Biochemist: A lone phenylalanine sits among the charged helical residues of this site on RNA-free ribonuclease P from Hyperthermus butylicus.

The target is: MAEARLQRLLRVYVLDTSALTDTRLRSLLGSGSLDEAVRRFAELIASVRIAYGVEVYMPPTVYEEARRFLLSNGVTVQSFEALAAWITIKPPTRHEIRIPASIVRDYVEEVRARLARGLRVAEEHVRRAFEAGGLYAAETASREARREKLGAIIRGLRERYREATRHGMLDSVEDLDAVLLALEVRGVLVSNDEGVRRFAEALGVISIDPPKFISVLQGLLRHSKTGGVAREEAHSTS

The starting antibody Fv is: VH: EVQLLESGGGLVQPGGSLRLSCAASGFTFSDYAMSWVRQAPGKGLEWVSAIKGSGGYKYYADSVKGRFTISRDNSKNTLYLQMNSLRAEDTAVYYCARGRYDSLEYYFDYWGQGTLVTVSS VL: NFMLTQPHSVSESPGKTVTISCTRSSGDIADNYVQWYQQRPGSSPTTVIYEDNQRPSGVPDRFSGSIDSSSNSASLTISGLKTEDEADYYCQSYDYSDLVVFGGGTKLTVL

Here is the predicted structure of the unmutated complex.
């Protein structure tokens, strides 16, 4: 089991959306633009695929999310398609994947805690709205001023509710699909999201952040060109 | 009755390692989140790490990330803290603390007696 | 990250009432529950207030907790002070990143 997982570390990776949207991608690939960084990333993935059979996977849900992001941020269709040509798009086989009940219990406990935090945010904003109403009743504030104050309280509620319930949590089907696919193919998950990585690691999925992923691939290519044994280096760099 | 008994403290040089243990009894251990909380001599309380009932979900204070590893063995009703790359500022009494049933709400209803860790030359 | 600020010490006579404050530096005190712990010299902490204003079984009703959103603070109030209440008191809360923070502690002296 441990040996098989180390062999997968050499050969199989699964990307979540954060692996392609990480703001450090440009600097890590020595690029002046995001479009150039995507092309260099495509070249890196292609090279390790050709030299070592390294496979890079992505669920369709993650693929569509990443595509929308990159094209919206100045990446050309040509550059994105050059990258996508080297990534295997595969949905996880959700109905066949099993997750230990104890891990699901831990996840449910985390969800319950965040819901309780969200309820408290809502209760405090109801209190703020009541107090603000009392101040405006005691003053001759305009109806427009009252609407502006209420609007500010509601916007604050929405922002803080989202932070209380979603920040740093596995809270999307796209992120779940990346974890499930990594579990299914026994691959290394590439993600910079702490919530996604925590859930993956609870299931025994090895995860690394995008800078580490790029470093590992670059290291493999340096040893390929010198005749080194990439399997030995990957085994020692864990 | 609920009991939490820490052990494994002692004197260690900077850069060294120790493993702390907390033996739990009087409750269904695997149903509860557990934490380590430390207190430097003459100072206040500082949360260190937490682990959910299954032992899969783990949380760390920034001051110990990458150096400390929390774990649990539910078959032995024991919580662990592996401390590596110890520094002088890690000198403290380390308490084992129980979280609430069914939640990691960071409310500690039972505390152990503590075990002293001293990191000095 | 946030801090919880408590007065370093407070003192009061037996039979009187004392209030210990706990002010949150960032984020809203009311968004996350506040706990209060008592620690007598040489002893482990024990909970006297949880979830802002709840008392565990066995804690006397002269201990009470409250939240003040306008000052972004929590308070522990102890009425009918007894010499046995002399201890260090810590408030504790958390944030959306599951970060647990204790206040710096307040030494209560009963004169």
């Amino acid at each position: 089991m441990a040996e098989a997982r180390l062999q997968r570390l050499l050969r199989v990776y699964v990307l979540d959306t954060s692996a392609l949207t990480d703001t450090r991608l440009r600097s890590l690939l020595g690029s002046g633009s995001l479009d150039e960084a995507v092309r260099r990333f495509a070249e890196l993935i292609a090279s390790v695929r050709i030299a070592y059979g390294v496979e890079v996977y992505m669920p369709p849900t993650v693929y569509e999310e990443a595509r929308r992001f990159l094209l919206s941020n100045g990446v050309t269709v040509q550059s994105f398609e050059a990258l996508a040509a080297w990534i295997t798009i595969k949905p996880p086989t959700r109905h066949e994947i099993r997750i230990p009940a104890s891990i699901v219990r831990d996840y449910v406990e985390e969800v319950r805690a965040r819901l309780a935090r969200g309820l408290r945010v809502a209760e405090e904003h109801v209190r703020r709205a009541f107090e603000a109403g009392g101040l405006y009743a005691a003053e001759t504030a305009s109806r427009e001023a009252r609407r502006e104050k209420l609007g500010a309280i509601i916007r604050g509620l929405r922002e803080r509710y989202r932070e209380a319930t979603r920040h740093g949590m596995l809270d999307s089907v796209e992120d779940l699909d990346a974890v499930l696919l990594a579990l299914e193919v026994r691959g290394v998950l590439v993600s910079n999201d702490e919530g996604v990585r925590r859930f993956a690691e609870a299931l025994g999925v090895i995860s690394i952040d995008p800078p580490k992923f790029i470093s590992v691939l670059q290291g493999l290519l340096r040893h390929s060109k010198t005749g080194g044994v990439a399997r030995e280096e990957a085994h020692s760099t864990s | 009755e609920v009991q939490l008994l820490e052990s494994g403290g002692g004197l260690v040089q900077p850069g060294g390692s120790l493993r702390l243990s907390c033996a739990a009894s009087g409750f269904t251990f695997s149903d509860y989140a557990m934490s380590w909380v430390r207190q430097a001599p003459g100072k206040g309380l500082e949360w260190v790490s937490a682990i959910k009932g299954s032992g899969g979900y783990k949380y760390y204070a920034d001051s110990v990330k990458g150096r400390f590893t929390i774990s649990r063995d539910n078959s032995k009703n024991t919580l662990y803290l592996q401390m590596n790359s110890l520094r002088a500022e890690d000198t403290a009494v380390y308490y084992c603390a129980r979280g609430r049933y069914d939640s990691l709400e960071y409310y500690f209803d039972y505390w152990g007696q503590g075990t002293l860790v001293t990191v000095s030359s | 990250n946030f801090m919880l600020t408590q007065p370093h010490s407070v003192s009061e006579s037996p039979g009187k009432t004392v209030t210990i404050s706990c002010t949150r530096s960032s984020g809203d005190i009311a968004d996350n529950y506040v706990q209060w712990y008592q620690q007598r010299p040489g002893s482990s902490p024990t909970t006297v207030i949880y979830e802002d204003n709840q008392r565990p079984s066995g804690v006397p009703d002269r201990f009470s907790g409250s939240i003040d959103s306008s000052s972004n603070s929590a308070s522990l109030t102890i009425s009918g002070l007894k010499t046995e209440d002399e201890a260090d008191y810590y408030c504790q809360s958390y944030d959306y990143s599951d970060l647990v923070v204790f206040g710096g502690g307040t030494k209560l002296t009963v004169l």

Structural biologist: Structures and outcomes alike are computed, so every statement about binding rests on prediction, not measurement. HC and LC mark the antibody's heavy and light chains, each numbered sequentially.

Biochemist: What happens with HC D31W/G53H plus LC I29Q?

Structural biologist: It ranks lower, so the start stays. HC D31 originally forms a salt bridge with target R105, while HC G53 and LC I29 graze target D106 and R120, respectively. The variant cannot be placed reliably. Lost charge pairing or added bulk could be responsible.

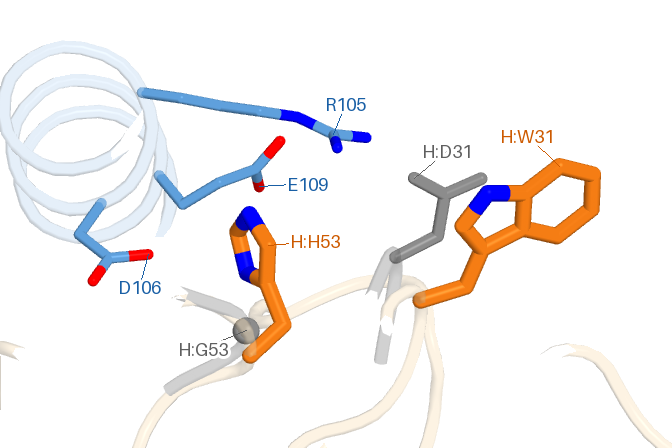
HC G53H/D31W near target R105, D106 and E109, with old side chains gray, new ones orange and target residues blue. In every panel, a dashed line is a polar contact in that particular model; a bond that most other predictions lack is treated as absent in the text.

Biochemist: And HC Y57F/S103V?

Structural biologist: Predicted binding is far stronger, making this the running best. In CDR-H2, HC F57 keeps the tyrosine's contacts with target D106, R198, F199 and A202, and adds I103. Shedding the hydroxyl plausibly suits that partly hydrophobic patch. In CDR-H3, HC S103 brushes target E109, whereas valine brushes E110 and R117. Neither substitution is tested alone.

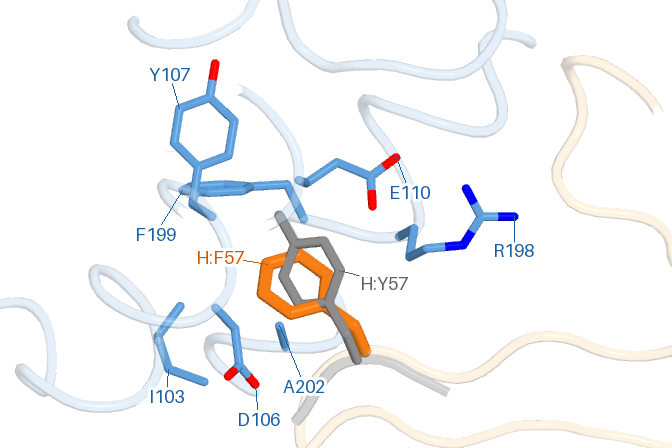
HC Y57F among target I103, D106, R198, F199 and A202.

Biochemist: How does HC K52R/Y59K/L104Q fare?

Structural biologist: It is predicted to impair binding and is dropped. HC R52 keeps the lysine's salt bridge to target E110 and adds E109. HC K59 also pairs with target E110, but brings positive charge near R117 and R198, where tyrosine simply lay against R198. HC Q104 gives up the leucine's packing with target R117, and HC F57 loses target R198. Repulsion and lost packing may outweigh the new bridges.

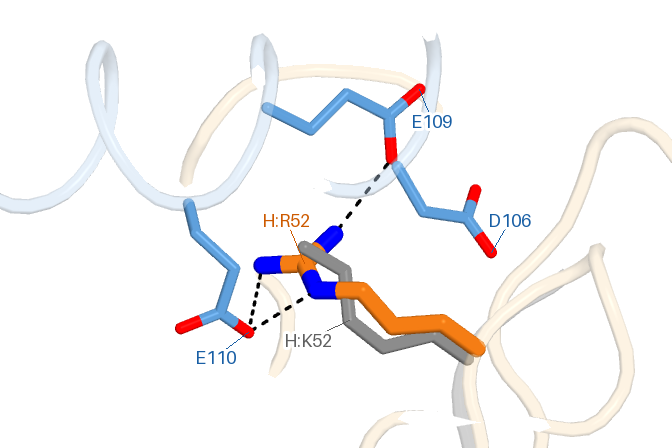
HC K52R beside target D106, E109 and E110.

Biochemist: What about HC R100S?

Structural biologist: It ranks about the same and is not kept. Neither side chain at this CDR-H3 position steadily touches the target. Elsewhere, target E110 trades its salt bridge with HC K52 for a hydrogen bond with HC Y59.

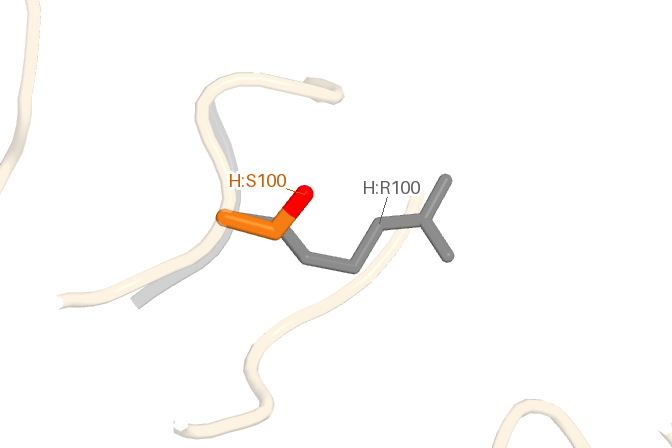
HC R100S, with no target residue close enough to draw.

Biochemist: What does HC G99H/E105D do?

Structural biologist: The result is expected to be a stronger binder and becomes the running best. Neither CDR-H3 position holds a steady target contact before or after this step, so the contacts do not explain the gain.

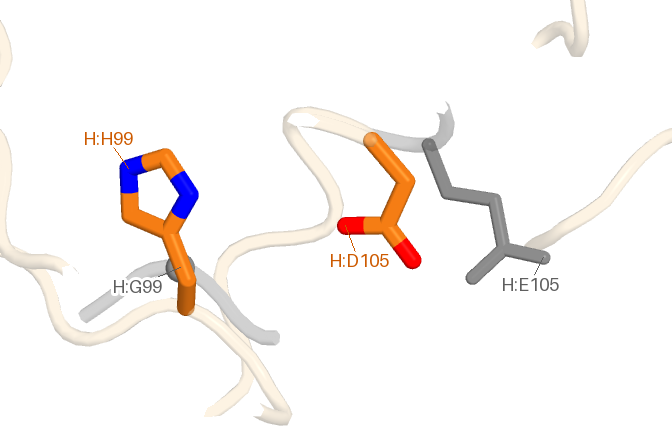
HC G99H/E105D, with no target residue within drawing range.

Biochemist: And HC Y101E/D102G, in the same loop?

Structural biologist: Predicted binding is essentially unchanged, so the running best stands. Glycine removes an acid near target D106, and HC E101 skims target R105 where tyrosine had no steady partner. HC L104 gains packing with target A113 and R117, but LC D98 loses its bridge to that arginine.

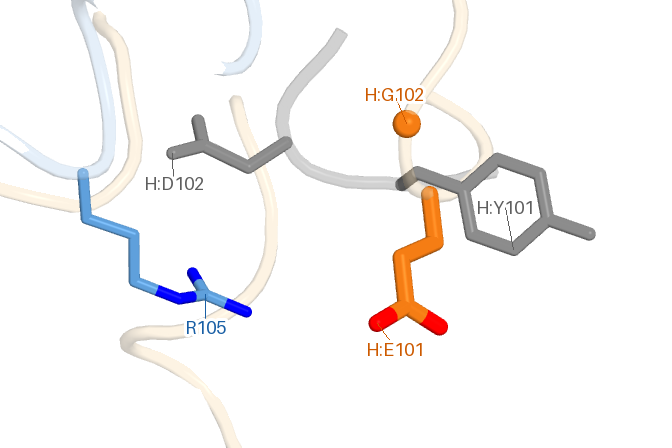
HC Y101E/D102G near target R105, with the old binder overlaid on the new pose.

Biochemist: What comes of HC Y59D?

Structural biologist: It is far less likely to bind, by the model, and is discarded. HC Y59 rests against target R198, and with aspartate no dependable pose emerges. An acid might seem a natural partner for arginine, but the result suggests that the ring's broad packing surface matters more. Nearby target E110 might also repel aspartate.

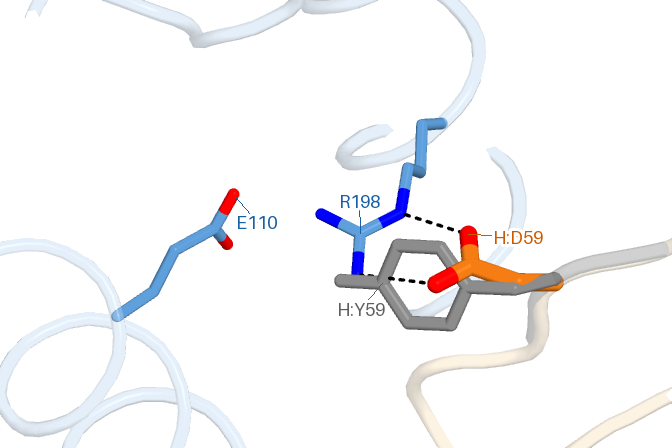
HC Y59D near target E110 and R198.

Biochemist: What about HC D102G alone?

Structural biologist: It ranks about level and is set aside. The like-charge encounter with target D106 disappears again, and HC L104 settles against target A113 and R117. That repulsion apparently costs little.

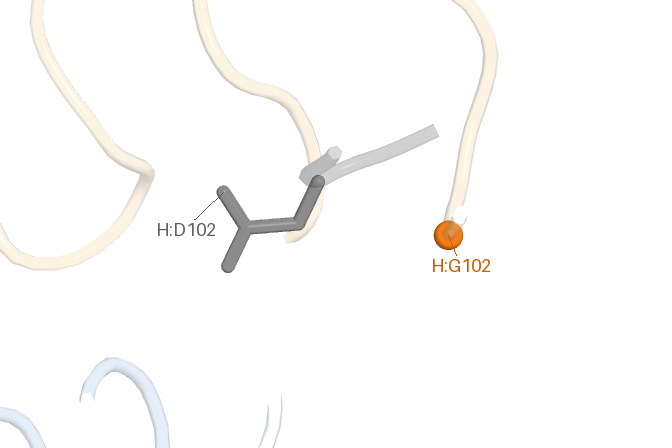
HC D102G, with the old binder overlaid on the new pose and no target residue near enough to draw.

Biochemist: And HC D102G/L104R with LC G27K?

Structural biologist: Predicted binding hardly moves, so the combination is not kept. HC G102 again removes the acid near target D106. HC R104 only grazes target E110, A113 and R117, where leucine had a backbone hydrogen bond to R117. In CDR-L1, LC K27 reaches target R160 and forms a salt bridge with E163, contacts glycine lacked. Gains and losses may cancel.

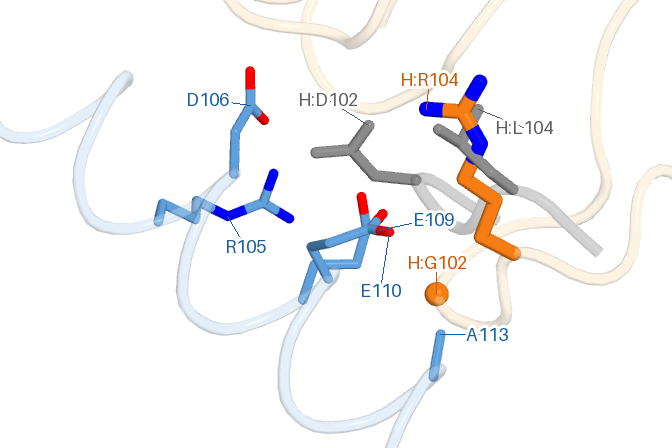
HC D102G/L104R near target R105, D106, E109, E110 and A113.

Biochemist: How about LC G27K/V100W?

Structural biologist: This is predicted to improve binding and becomes the running best. LC K27 again pairs with target E163, while LC position 100, in CDR-L3, has no steady target contact as valine or tryptophan. Elsewhere, HC Y101 gains a hydrogen bond to target R105 and HC L104 meets target A116, though LC D98 loses its bridge to target R117. The new charge pair may help, but it also appears in the previous step without a net gain, so lysine cannot take sole credit.

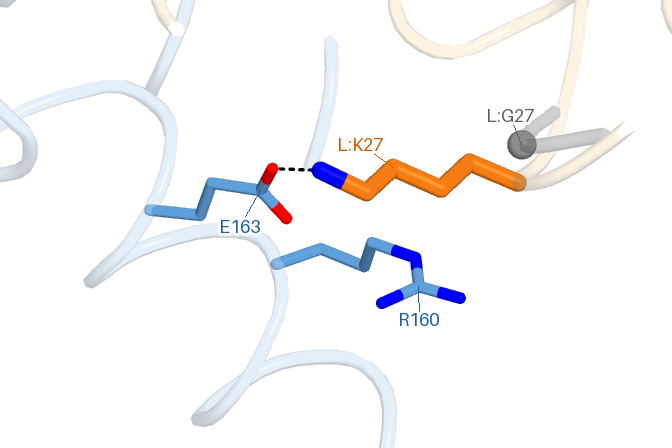
LC G27K beside target R160 and E163.

Biochemist: What does HC L104R do by itself?

Structural biologist: The ranking is much the same, and leucine stays. Both side chains lie against target A116, arginine presumably using its aliphatic stem. HC Y106 gains a hydrogen bond to target E110, while the bridges from HC D105 to target R117 and LC K27 to target E163 disappear.

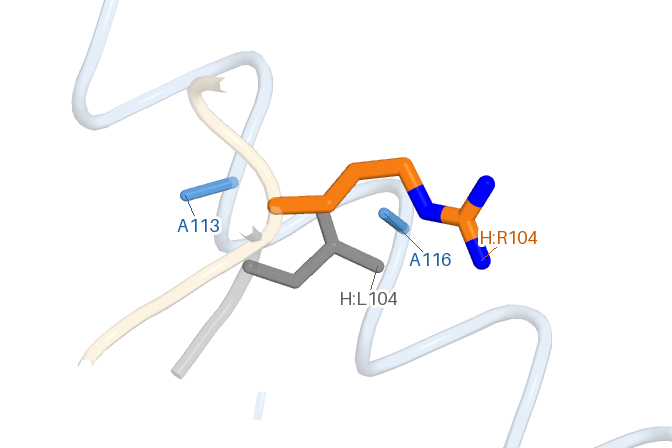
HC L104R beside target A113 and A116.

Biochemist: And HC D102G on this running best?

Structural biologist: Expected binding is similar, so aspartate remains. Neither residue steadily contacts the target here. HC V103 gains packing with target A113 and A116, while HC L104 loses its contact with the latter.

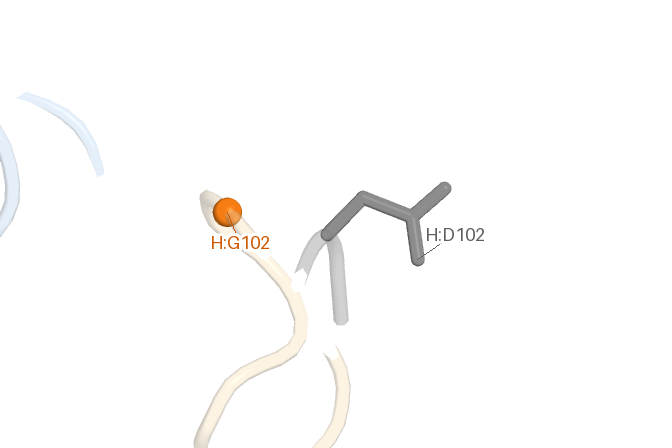
HC D102G, with no target residue close enough to show.

Biochemist: What about HC R100S in this background?

Structural biologist: It again ranks about level and is left out. The position still lacks a steady target partner. HC S54 gains packing with target I103, but salt bridges from HC D31 to target R105 and HC D105 to target R117 are lost.

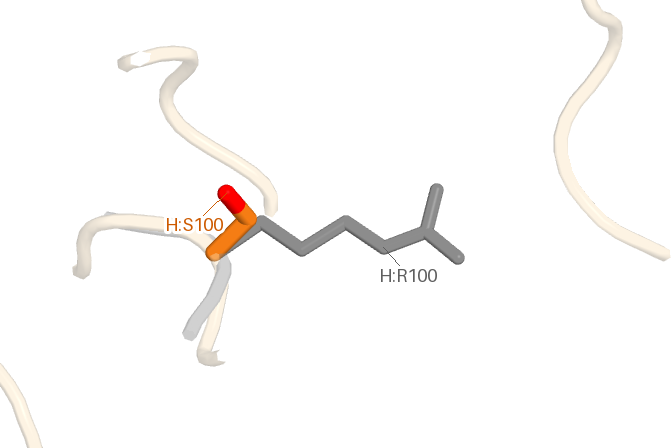
HC R100S, with no target residue in drawing range.

Biochemist: And HC Y101E/L104R?

Structural biologist: Predicted binding is about unchanged, and neither substitution is kept. HC Y101 hydrogen-bonds to target R105 and E109, whereas glutamate loses those bonds and puts like charge beside E109. HC R104 retains contact with target A116 and adds a backbone hydrogen bond to R117, perhaps compensating.

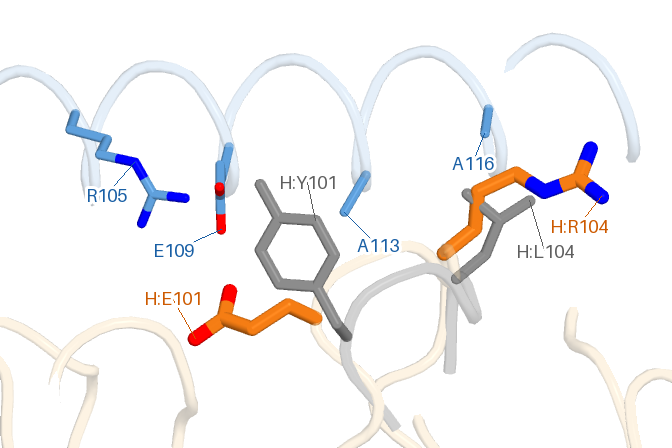
HC Y101E/L104R near target R105, E109, A113 and A116.

Biochemist: Which design ranks highest overall?

Structural biologist: The one carrying HC Y57F/G99H/S103V/E105D and LC G27K/V100W. It ranks far above the start, with moderate confidence in its predicted interface.

Its sequence is: VH: EVQLLESGGGLVQPGGSLRLSCAASGFTFSDYAMSWVRQAPGKGLEWVSAIKGSGGFKYYADSVKGRFTISRDNSKNTLYLQMNSLRAEDTAVYYCARHRYDVLDYYFDYWGQGTLVTVSS VL: NFMLTQPHSVSESPGKTVTISCTRSSKDIADNYVQWYQQRPGSSPTTVIYEDNQRPSGVPDRFSGSIDSSSNSASLTISGLKTEDEADYYCQSYDYSDLWVFGGGTKLTVL

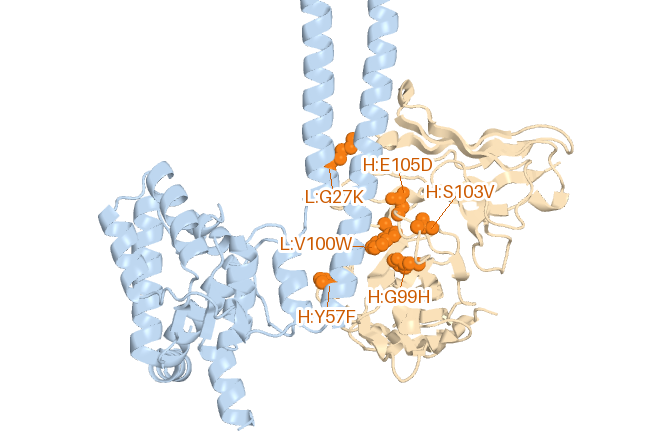
The whole final complex, with the target pale blue, the binder pale orange and side chains that differ from the start as orange spheres.

Biochemist: So what does this target want from a binder?

Structural biologist: The predictions favor aromatic packing from CDR-H2, with HC F57 against target I103, F199 and A202, and HC Y59 against target R198. LC Y94 and Y96 add rings against target R117.

Around these, they favor complementary charges. The acids HC D31 and D105 face target R105 and R117, while LC D28, D31 and D52 face target R128, R160 and R120, respectively. The lysines HC K52 and LC K27 meet target E110 and E163.

The retained substitutions arrive in pairs, so their individual worth is uncertain. HC R100S, D102G and L104R are tolerated without predicted benefit. The clearest thing to avoid is aspartate in place of the HC Y59 ring. More tentatively, since these come with other changes, the predictions also disfavor lysine there and bulky residues at HC positions 31 and 53.